Mutating a nanobody against ferrous iron transport protein A

The target is ferrous iron transport protein A (FeoA) from Alphaproteobacteria, a component of bacterial iron uptake. The site considered here spans helical surface, a neighbouring strand and adjoining loops.

Target sequence: MTMDVSLQDMKPGDSARVVGFAKGERDYRQRLLAMGLTPGAEFSVTRVAPMGDPVEITVRNFTLTLRKAEAAILRAKRT

Starting nanobody (VHH): EVQLQASGGGLVQAGGSLRLSCAASGSFFSIITMAWYRQSPGKERELVAKSYDGSTDYADSVKGRFTISNDAAKNTVDLQMNSLKPEDTAVYYCNALVILQRGRHRSLDDVWGQGTQVTVSS

A model of the two together, with the target as the first chain:
């Protein structure tokens, strides 16, 4: 049982804390960091479109829209 | 919404120089990346230079000859092109990856400018 999960595998209502990013994904890491998804940041999933893209999450007081590729590289620990 | 305006293209002899400029305007929260691409007839669009987070990347074919620079306060990116060759002839496109914000909602958008023709005669 892994403690880390990918945002891609989460459902609406789930909460988690950012722990890191998939290796080799420097460009997508920069995108997520710029949107405020830094290690230690807490978020909750608010919506997942039927095709898994886009994914909407809430971080502090902002809703972020993420594409499937970005969601796939975000590593988190459920809270 | 967000627009990119490119300028500076033209006709120049081999060995010459041109400076391209691209300005971002409109409503956005921030710009993550600004880049220049080019496309020659019959070929796919290729990355020429990219500026992001204090770093720059260049295509091998332009290293040492082209310099990308950005001004975050003005939301502009320039491409200084020196020692131009006929092989550099192409339409050059400005590109930006931006964060949009509408109220409490943020998203990423990939924005392209209109191309500007650069022609290098031998």
């Amino acid at each position: 049982m892994t403690m880390d999960v990918s945002l891609q595998d989460m459902k609406p209502g789930d909460s988690a804390r950012v722990v890191g990013f998939a290796k080799g994904e420097r460009d997508y890491r920069q995108r997520l960091l710029a949107m405020g998804l830094t290690p230690g940041a807490e978020f909750s999933v608010t919506r997942v479109a039927p095709m898994g893209d886009p994914v909407e999450i809430t971080v502090r007081n902002f809703t972020l829209t993420l594409r499937k590729a970005e969601a796939a590289i975000l590593r988190a620990k459920r809270t | 919404e967000v627009q990119l305006q490119a300028s500076g293209g033209g006709l120049v002899q081999a060995g010459g120089s041109l400076r391209l400029s691209c300005a971002a305007s409109g409503s956005f929260f921030s710009i993550i990346t600004m880049a220049w691409y080019r496309q020659s007839p019959g070929k796919e669009r290729e990355l020429v230079a990219k500026s992001y987070d204090g770093s720059t990347d260049y295509a091998d074919s332009v290293k040492g000859r082209f310099t990308i620079s950005n001004d975050a306060a003005k939301n502009t990116v320039d491409l200084q092109m020196n020692s131009l060759k006929p092989e550099d002839t192409a339409v050059y496109y400005c590109n930006a990856l931006v964060i949009l914000q509408r109220g409490r909602h943020r998203s990423l958008d990939d924005v392209w400018g209109q191309g500007t023709q650069v022609t290098v005669s031998s």

All structures are modelled, so every binding effect below is a prediction and not a measurement. Numbering runs sequentially along each chain, not by an antibody scheme. Each trial mutates the current lead and is compared with it. The first lead is the starting nanobody, which has no reliable pose on the target.

Trial 1. The complex bearing Y52F/L97R/R104I is predicted to be looser than the current lead's. Binder position 52 in CDR2 loses a hydroxyl, while in CDR3 a positive charge appears at 97 and disappears at 104. Neither design settles on the target, so contacts cannot explain the drop.

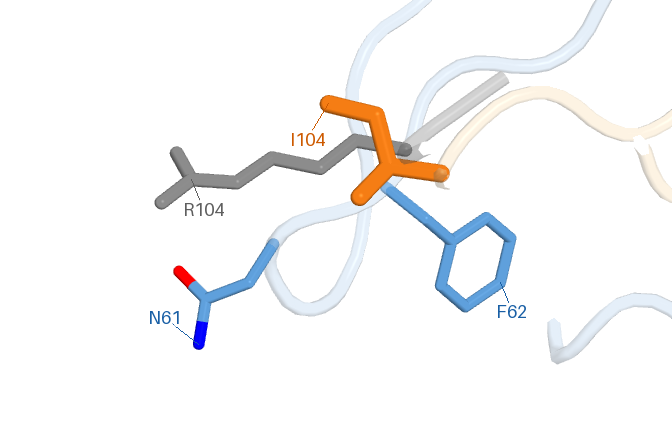
R104I near target Asn61 and Phe62, with the old side chain gray, the new one orange and target residues blue. Throughout, dashed lines are the polar contacts of just the one model drawn; the discussion ignores those that don't recur across predictions.

Trial 2. L97Y/R106F underperforms the current lead in predicted binding. Both mutations put aromatic rings into CDR3, and one removes a charge. The placement stays uncertain and the pair is dropped.

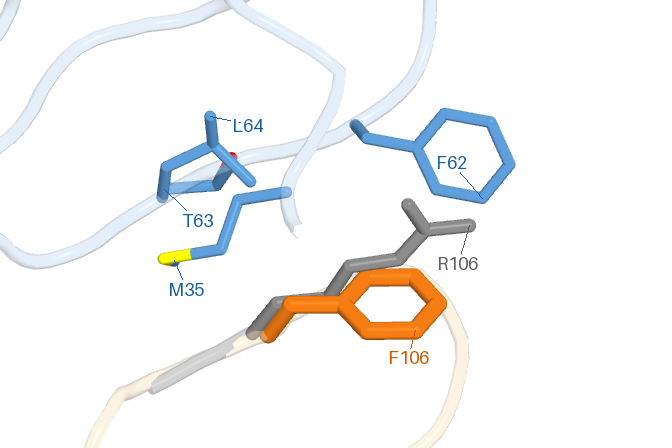
R106F with target Met35, Phe62, Thr63 and Leu64.

Trial 3. For Y52W/S107P, predicted binding is down. Tryptophan enlarges the CDR2 ring, and proline restricts the CDR3 backbone and removes an amide hydrogen. Without a dependable pose, neither can be blamed.

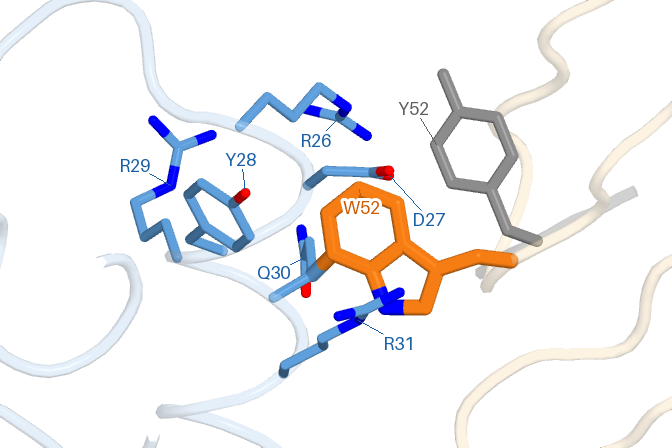
Y52W with target residues Arg26 through Arg31.

Trial 4. Variant I32W/H105N has lower predicted affinity than the current lead. It adds bulk in CDR1 and swaps a CDR3 imidazole for a small amide. There are again no trustworthy contacts to interpret.

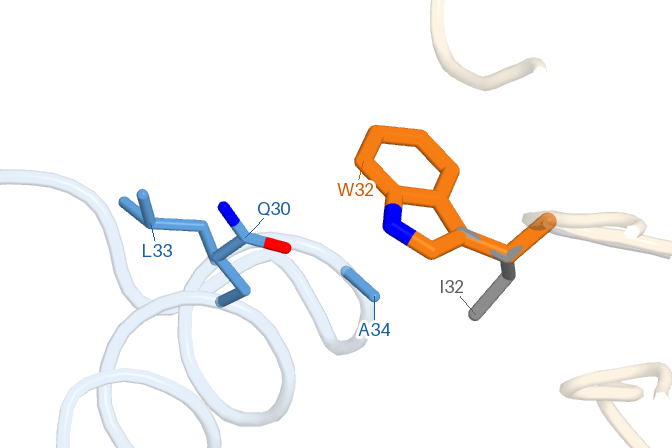
I32W with target Gln30, Leu33 and Ala34, the old binder laid onto the new pose.

Trial 5. With Y52F/D53F/S55G, predicted affinity is neither gained nor lost. CDR2 sheds hydroxyl groups and a negative charge, but the binding mode remains unresolved and the starting design stays.

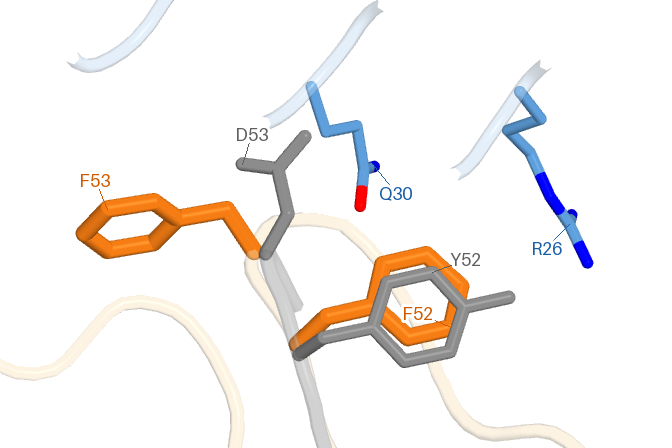
Y52F and D53F with target Arg26 and Gln30.

Trial 6. If D53G/R104N/R106M is introduced, binding is expected to weaken. The set removes an acid from CDR2 and two arginines from CDR3. The model still cannot place the binder firmly, so the cause is unknown.

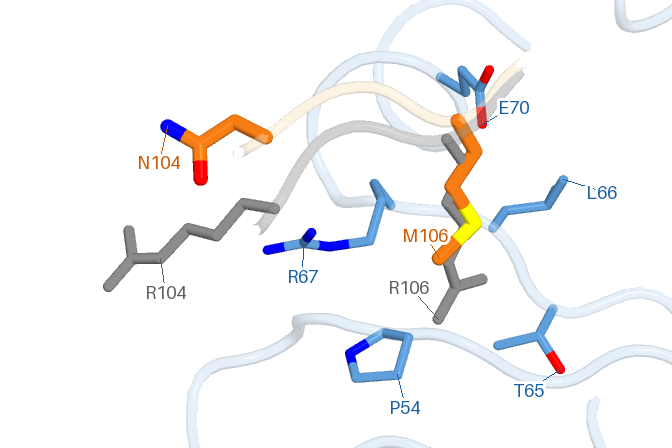
R106M and R104N with target Pro54, Thr65, Leu66, Arg67 and Glu70, the old binder laid onto the new pose.

Trial 7. The complex bearing L97V/I99K/R104N is predicted to be far tighter, and this variant becomes the current lead. A well-defined pose now appears, with all three CDR3 mutations in contact. Binder Val97 rests against target Arg31. Binder Lys99 hydrogen-bonds to the backbone of target Ala34 and lies against Met35, which suits a long nonpolar stem ending in a donor. Binder Asn104 contacts target Phe62 and pairs backbone to backbone with Thr63. No mutation can be credited alone, and R104N was also in the weaker variant of trial 6.

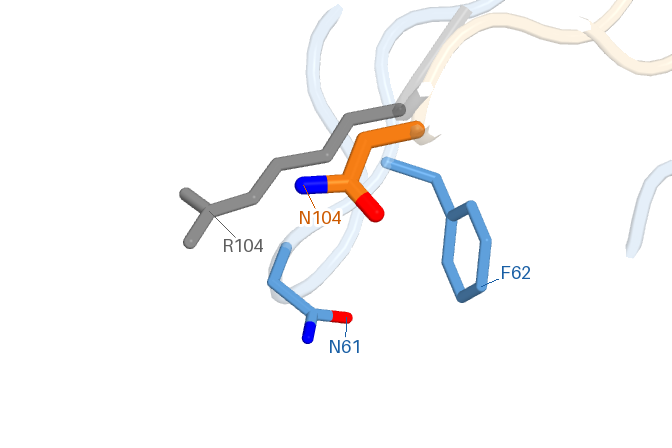
R104N with target Asn61 and Phe62.

Trial 8. V97E/H105S/R106T falls far below the current lead in predicted binding, and the pose becomes unreliable. In the lead, binder His105 contacts target Thr63 and hydrogen-bonds to Thr65. Binder Arg106 covers target Met35, Phe62 and Leu64, while its backbone pairs with Thr63 and Thr65. The shorter replacements probably give up much of that side-chain contact. Glu97 might seem a good partner for target Arg31, but any benefit is invisible in this combination.

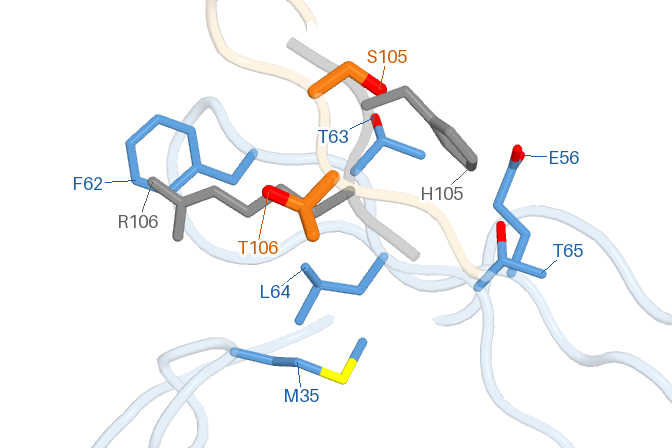
R106T and H105S with target Met35, Glu56 and Phe62 through Thr65.

Trial 9. For Y52M/L108V, predicted binding is flat, and the lead is retained. Binder Tyr52 lies against target Arg26, and Met52 reaches both Arg26 and Gln30. In CDR3, Val108 keeps the contacts that Leu108 makes with target Arg31 and Met35. Both replacements seem tolerated, although opposing effects could cancel.

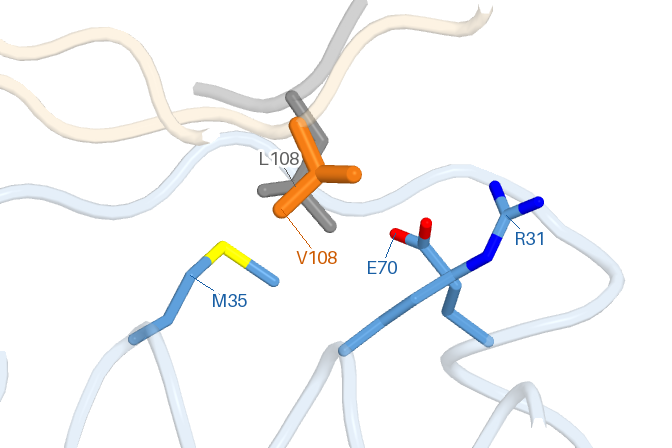
L108V with target Arg31, Met35 and Glu70.

Trial 10. Variant I32A has far lower predicted affinity than the current lead. Binder Ile32 in CDR1 sits against Gln30 and Ala34 on the target helix, and with alanine the pose is no longer dependable. This single mutation suggests that a methyl group is too small to fill the space there.

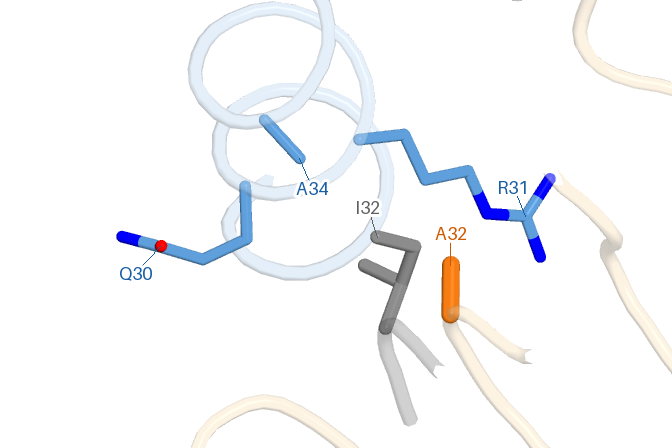
I32A with target Gln30, Arg31 and Ala34.

Trial 11. As a result of L108I, much predicted affinity is lost. Binder Ile108 keeps contact with target Met35 but not Arg31, and the hydrogen bond from binder Ser55 to target Arg26 also disappears. Branching near the backbone is an insufficient explanation, since valine shares it and keeps both local contacts in trial 9. The particular shape of isoleucine may shift how the binder sits.

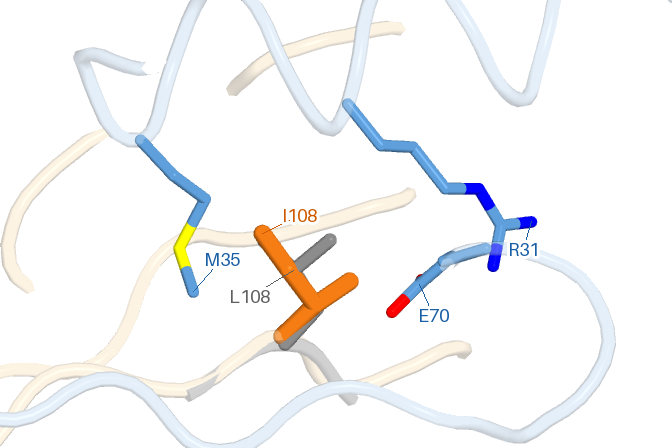
L108I with target Arg31, Met35 and Glu70.

Trial 12. If K50R is introduced, binding is expected to weaken. Binder Lys50 in CDR2 forms a salt bridge with target Asp27, whereas Arg50 only grazes it. The bond from binder Ser55 to target Arg26 is lost here too. The charge is unchanged, so the larger, flat guanidinium group probably fits less well.

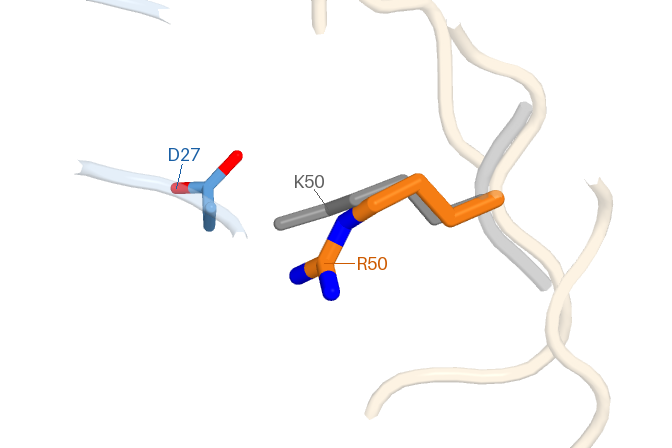
K50R with target Asp27.

Trial 13. The complex bearing T33H/V97E/R106K is predicted to be far looser, with no reliable pose. Binder Thr33 in CDR1 has only marginal contact with target Asp27, but Val97 and Arg106 are well engaged. Lysine preserves the charge at 106, though not the shape. As in trial 8, Glu97 comes with a replacement of Arg106, so their effects cannot be separated.

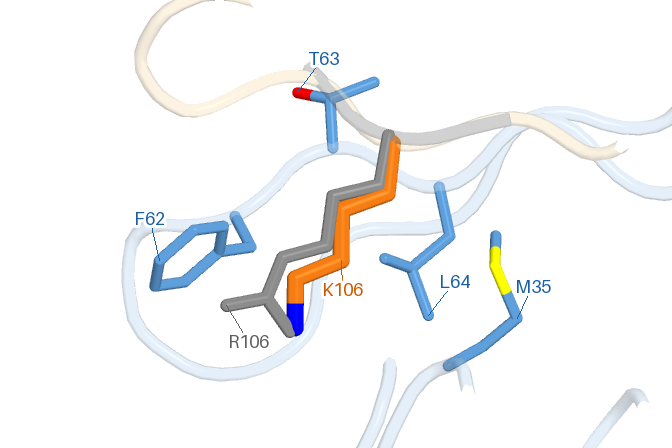
R106K with target Met35, Phe62, Thr63 and Leu64.

Trial 14. D57N/S107N/D110L greatly underperforms the current lead in predicted binding, and its placement is uncertain. In the lead, binder Asp57 in CDR2 has no persistent target contact, and Ser107 only brushes target Met35 and Thr65. Binder Asp110 in CDR3 forms a salt bridge with target Arg31, which leucine cannot do. That loss is the likeliest cause, though it is not tested alone.

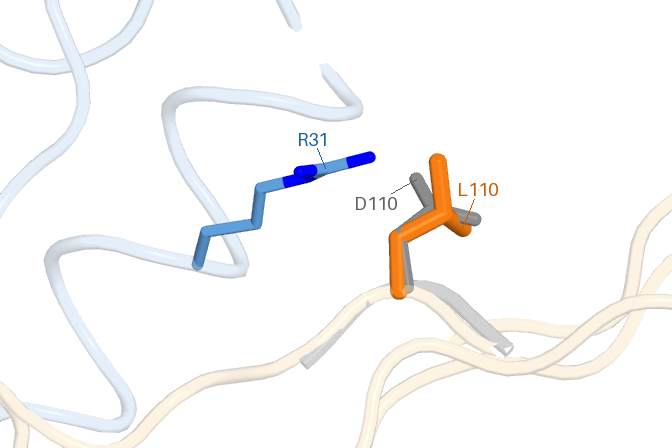
D110L with target Arg31, the variant laid onto the earlier design's pose.

Trial 15. For I32V/T33Y, predicted binding is up, and both mutations enter the current lead. Binder Val32 keeps the contacts with target Gln30 and Ala34, so valine appears large enough where alanine is not. Binder Tyr33 turns a marginal contact into packing against target Asp27 and adds a hydrogen bond to Arg31. Binder Lys50 now also packs against target Asp27, and Tyr52 hydrogen-bonds to it. The new contacts point toward Tyr33, but the pair is only tested together.

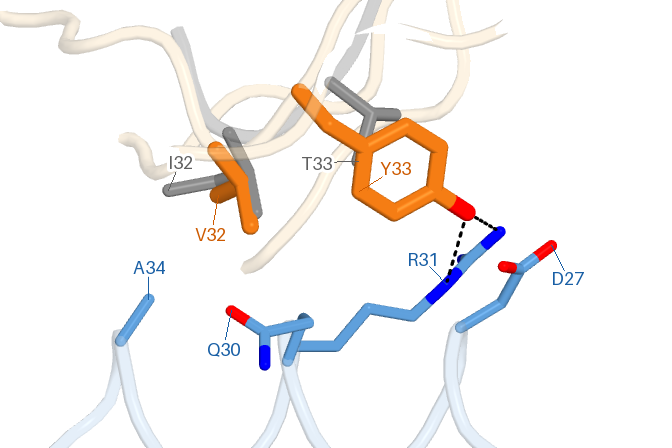
I32V and T33Y with target Asp27, Gln30, Arg31 and Ala34.

Trial 16. Variant D53G has higher predicted affinity and becomes the current lead. Neither Asp53 nor Gly53 in CDR2 touches the target consistently, so contacts do not explain the gain. Glycine may let the loop turn more easily. Its presence in the weaker variant of trial 6 shows how a combined result can mislead about one mutation.

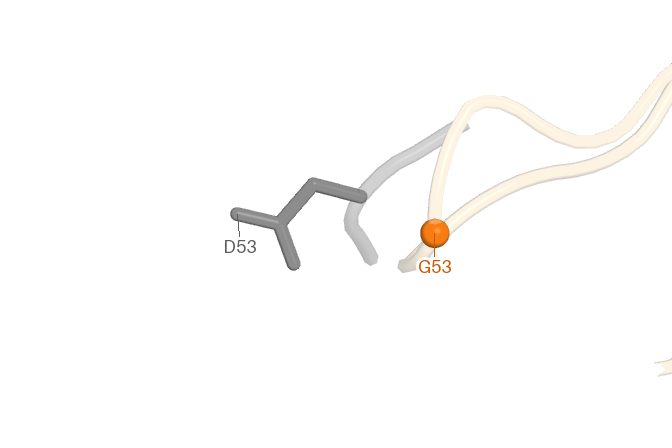
D53G, with no target residue close enough to be drawn.

Trial 17. With Q101F, predicted affinity is essentially unchanged, and the lead is kept. Binder Gln101 in CDR3 just reaches target Phe62, but Phe101 forms no lasting contact, so no aromatic pairing emerges. A hydrogen bond from binder Arg106 to the backbone of target Met35 is lost without evident cost.

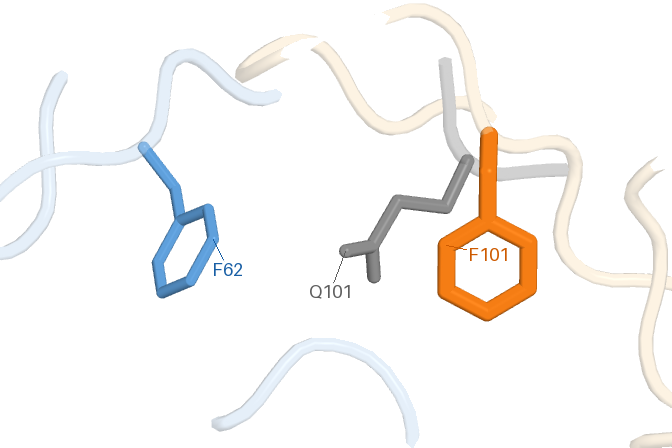
Q101F with target Phe62.

Trial 18. If Y52W/N104Q is introduced, binding is expected to weaken sharply. The pose becomes unreliable. In the lead, binder Tyr52 lies against target Arg26, Asp27 and Gln30 and hydrogen-bonds to Asp27, and tryptophan is bulkier and lacks its hydroxyl. Glutamine lengthens binder Asn104, which sits by target Phe62 and pairs with the Thr63 backbone. Either change could disturb the fit.

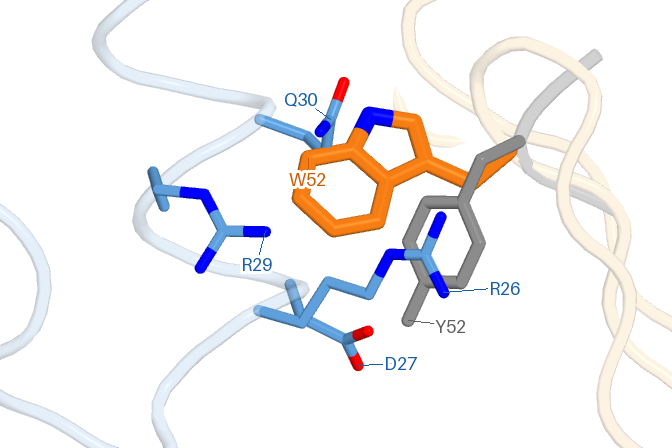
Y52W with target Arg26, Asp27, Arg29 and Gln30, the variant laid onto the earlier design's pose.

The best design is the lead from trial 16, carrying I32V/T33Y/D53G/L97V/I99K/R104N. Its modelled interface is well defined, and it is predicted to bind far better than the start.

Final sequence: EVQLQASGGGLVQAGGSLRLSCAASGSFFSIVYMAWYRQSPGKERELVAKSYGGSTDYADSVKGRFTISNDAAKNTVDLQMNSLKPEDTAVYYCNAVVKLQRGNHRSLDDVWGQGTQVTVSS

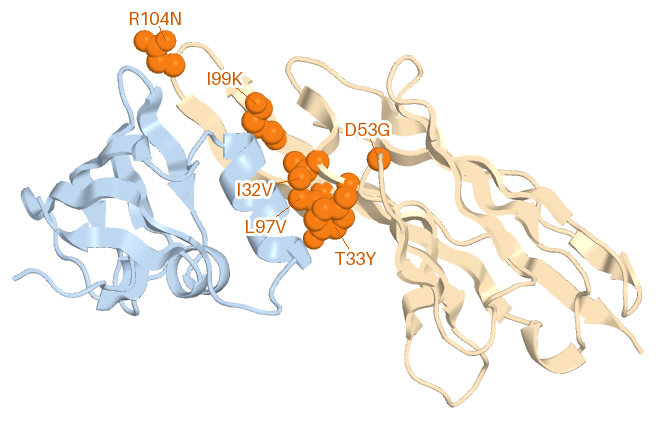
The final complex, with the target pale blue, the binder pale orange and side chains that differ from the start as orange spheres.

The predictions favor a binder that grips the target's helix and strand together. On the helix, they favor charge partners that also fit in shape: binder Lys50 for target Asp27, and Asp110 for Arg31. Binder Tyr33 and Tyr52 combine ring packing with hydrogen bonds to these same target residues, and Ser55 bonds to Arg26. Medium aliphatic side chains fill the remaining space: valine or isoleucine at binder position 32, valine at 97, and leucine or possibly valine at 108. Binder Lys99 supplies a donor for the backbone of target Ala34, and glycine is preferred to aspartate at 53, outside the interface.

Along the strand, the predictions favor keeping binder Asn104, His105 and Arg106. This segment pairs with the backbone of target Thr63 and Thr65, while the long Arg106 side chain covers Met35, Phe62 and Leu64. The clearest changes to avoid are I32A, L108I and K50R, each unfavorable alone despite looking conservative. Glu97, Trp52, Gln104 and replacements of Arg106 or Asp110 also warrant caution, though the evidence against them comes only from combinations.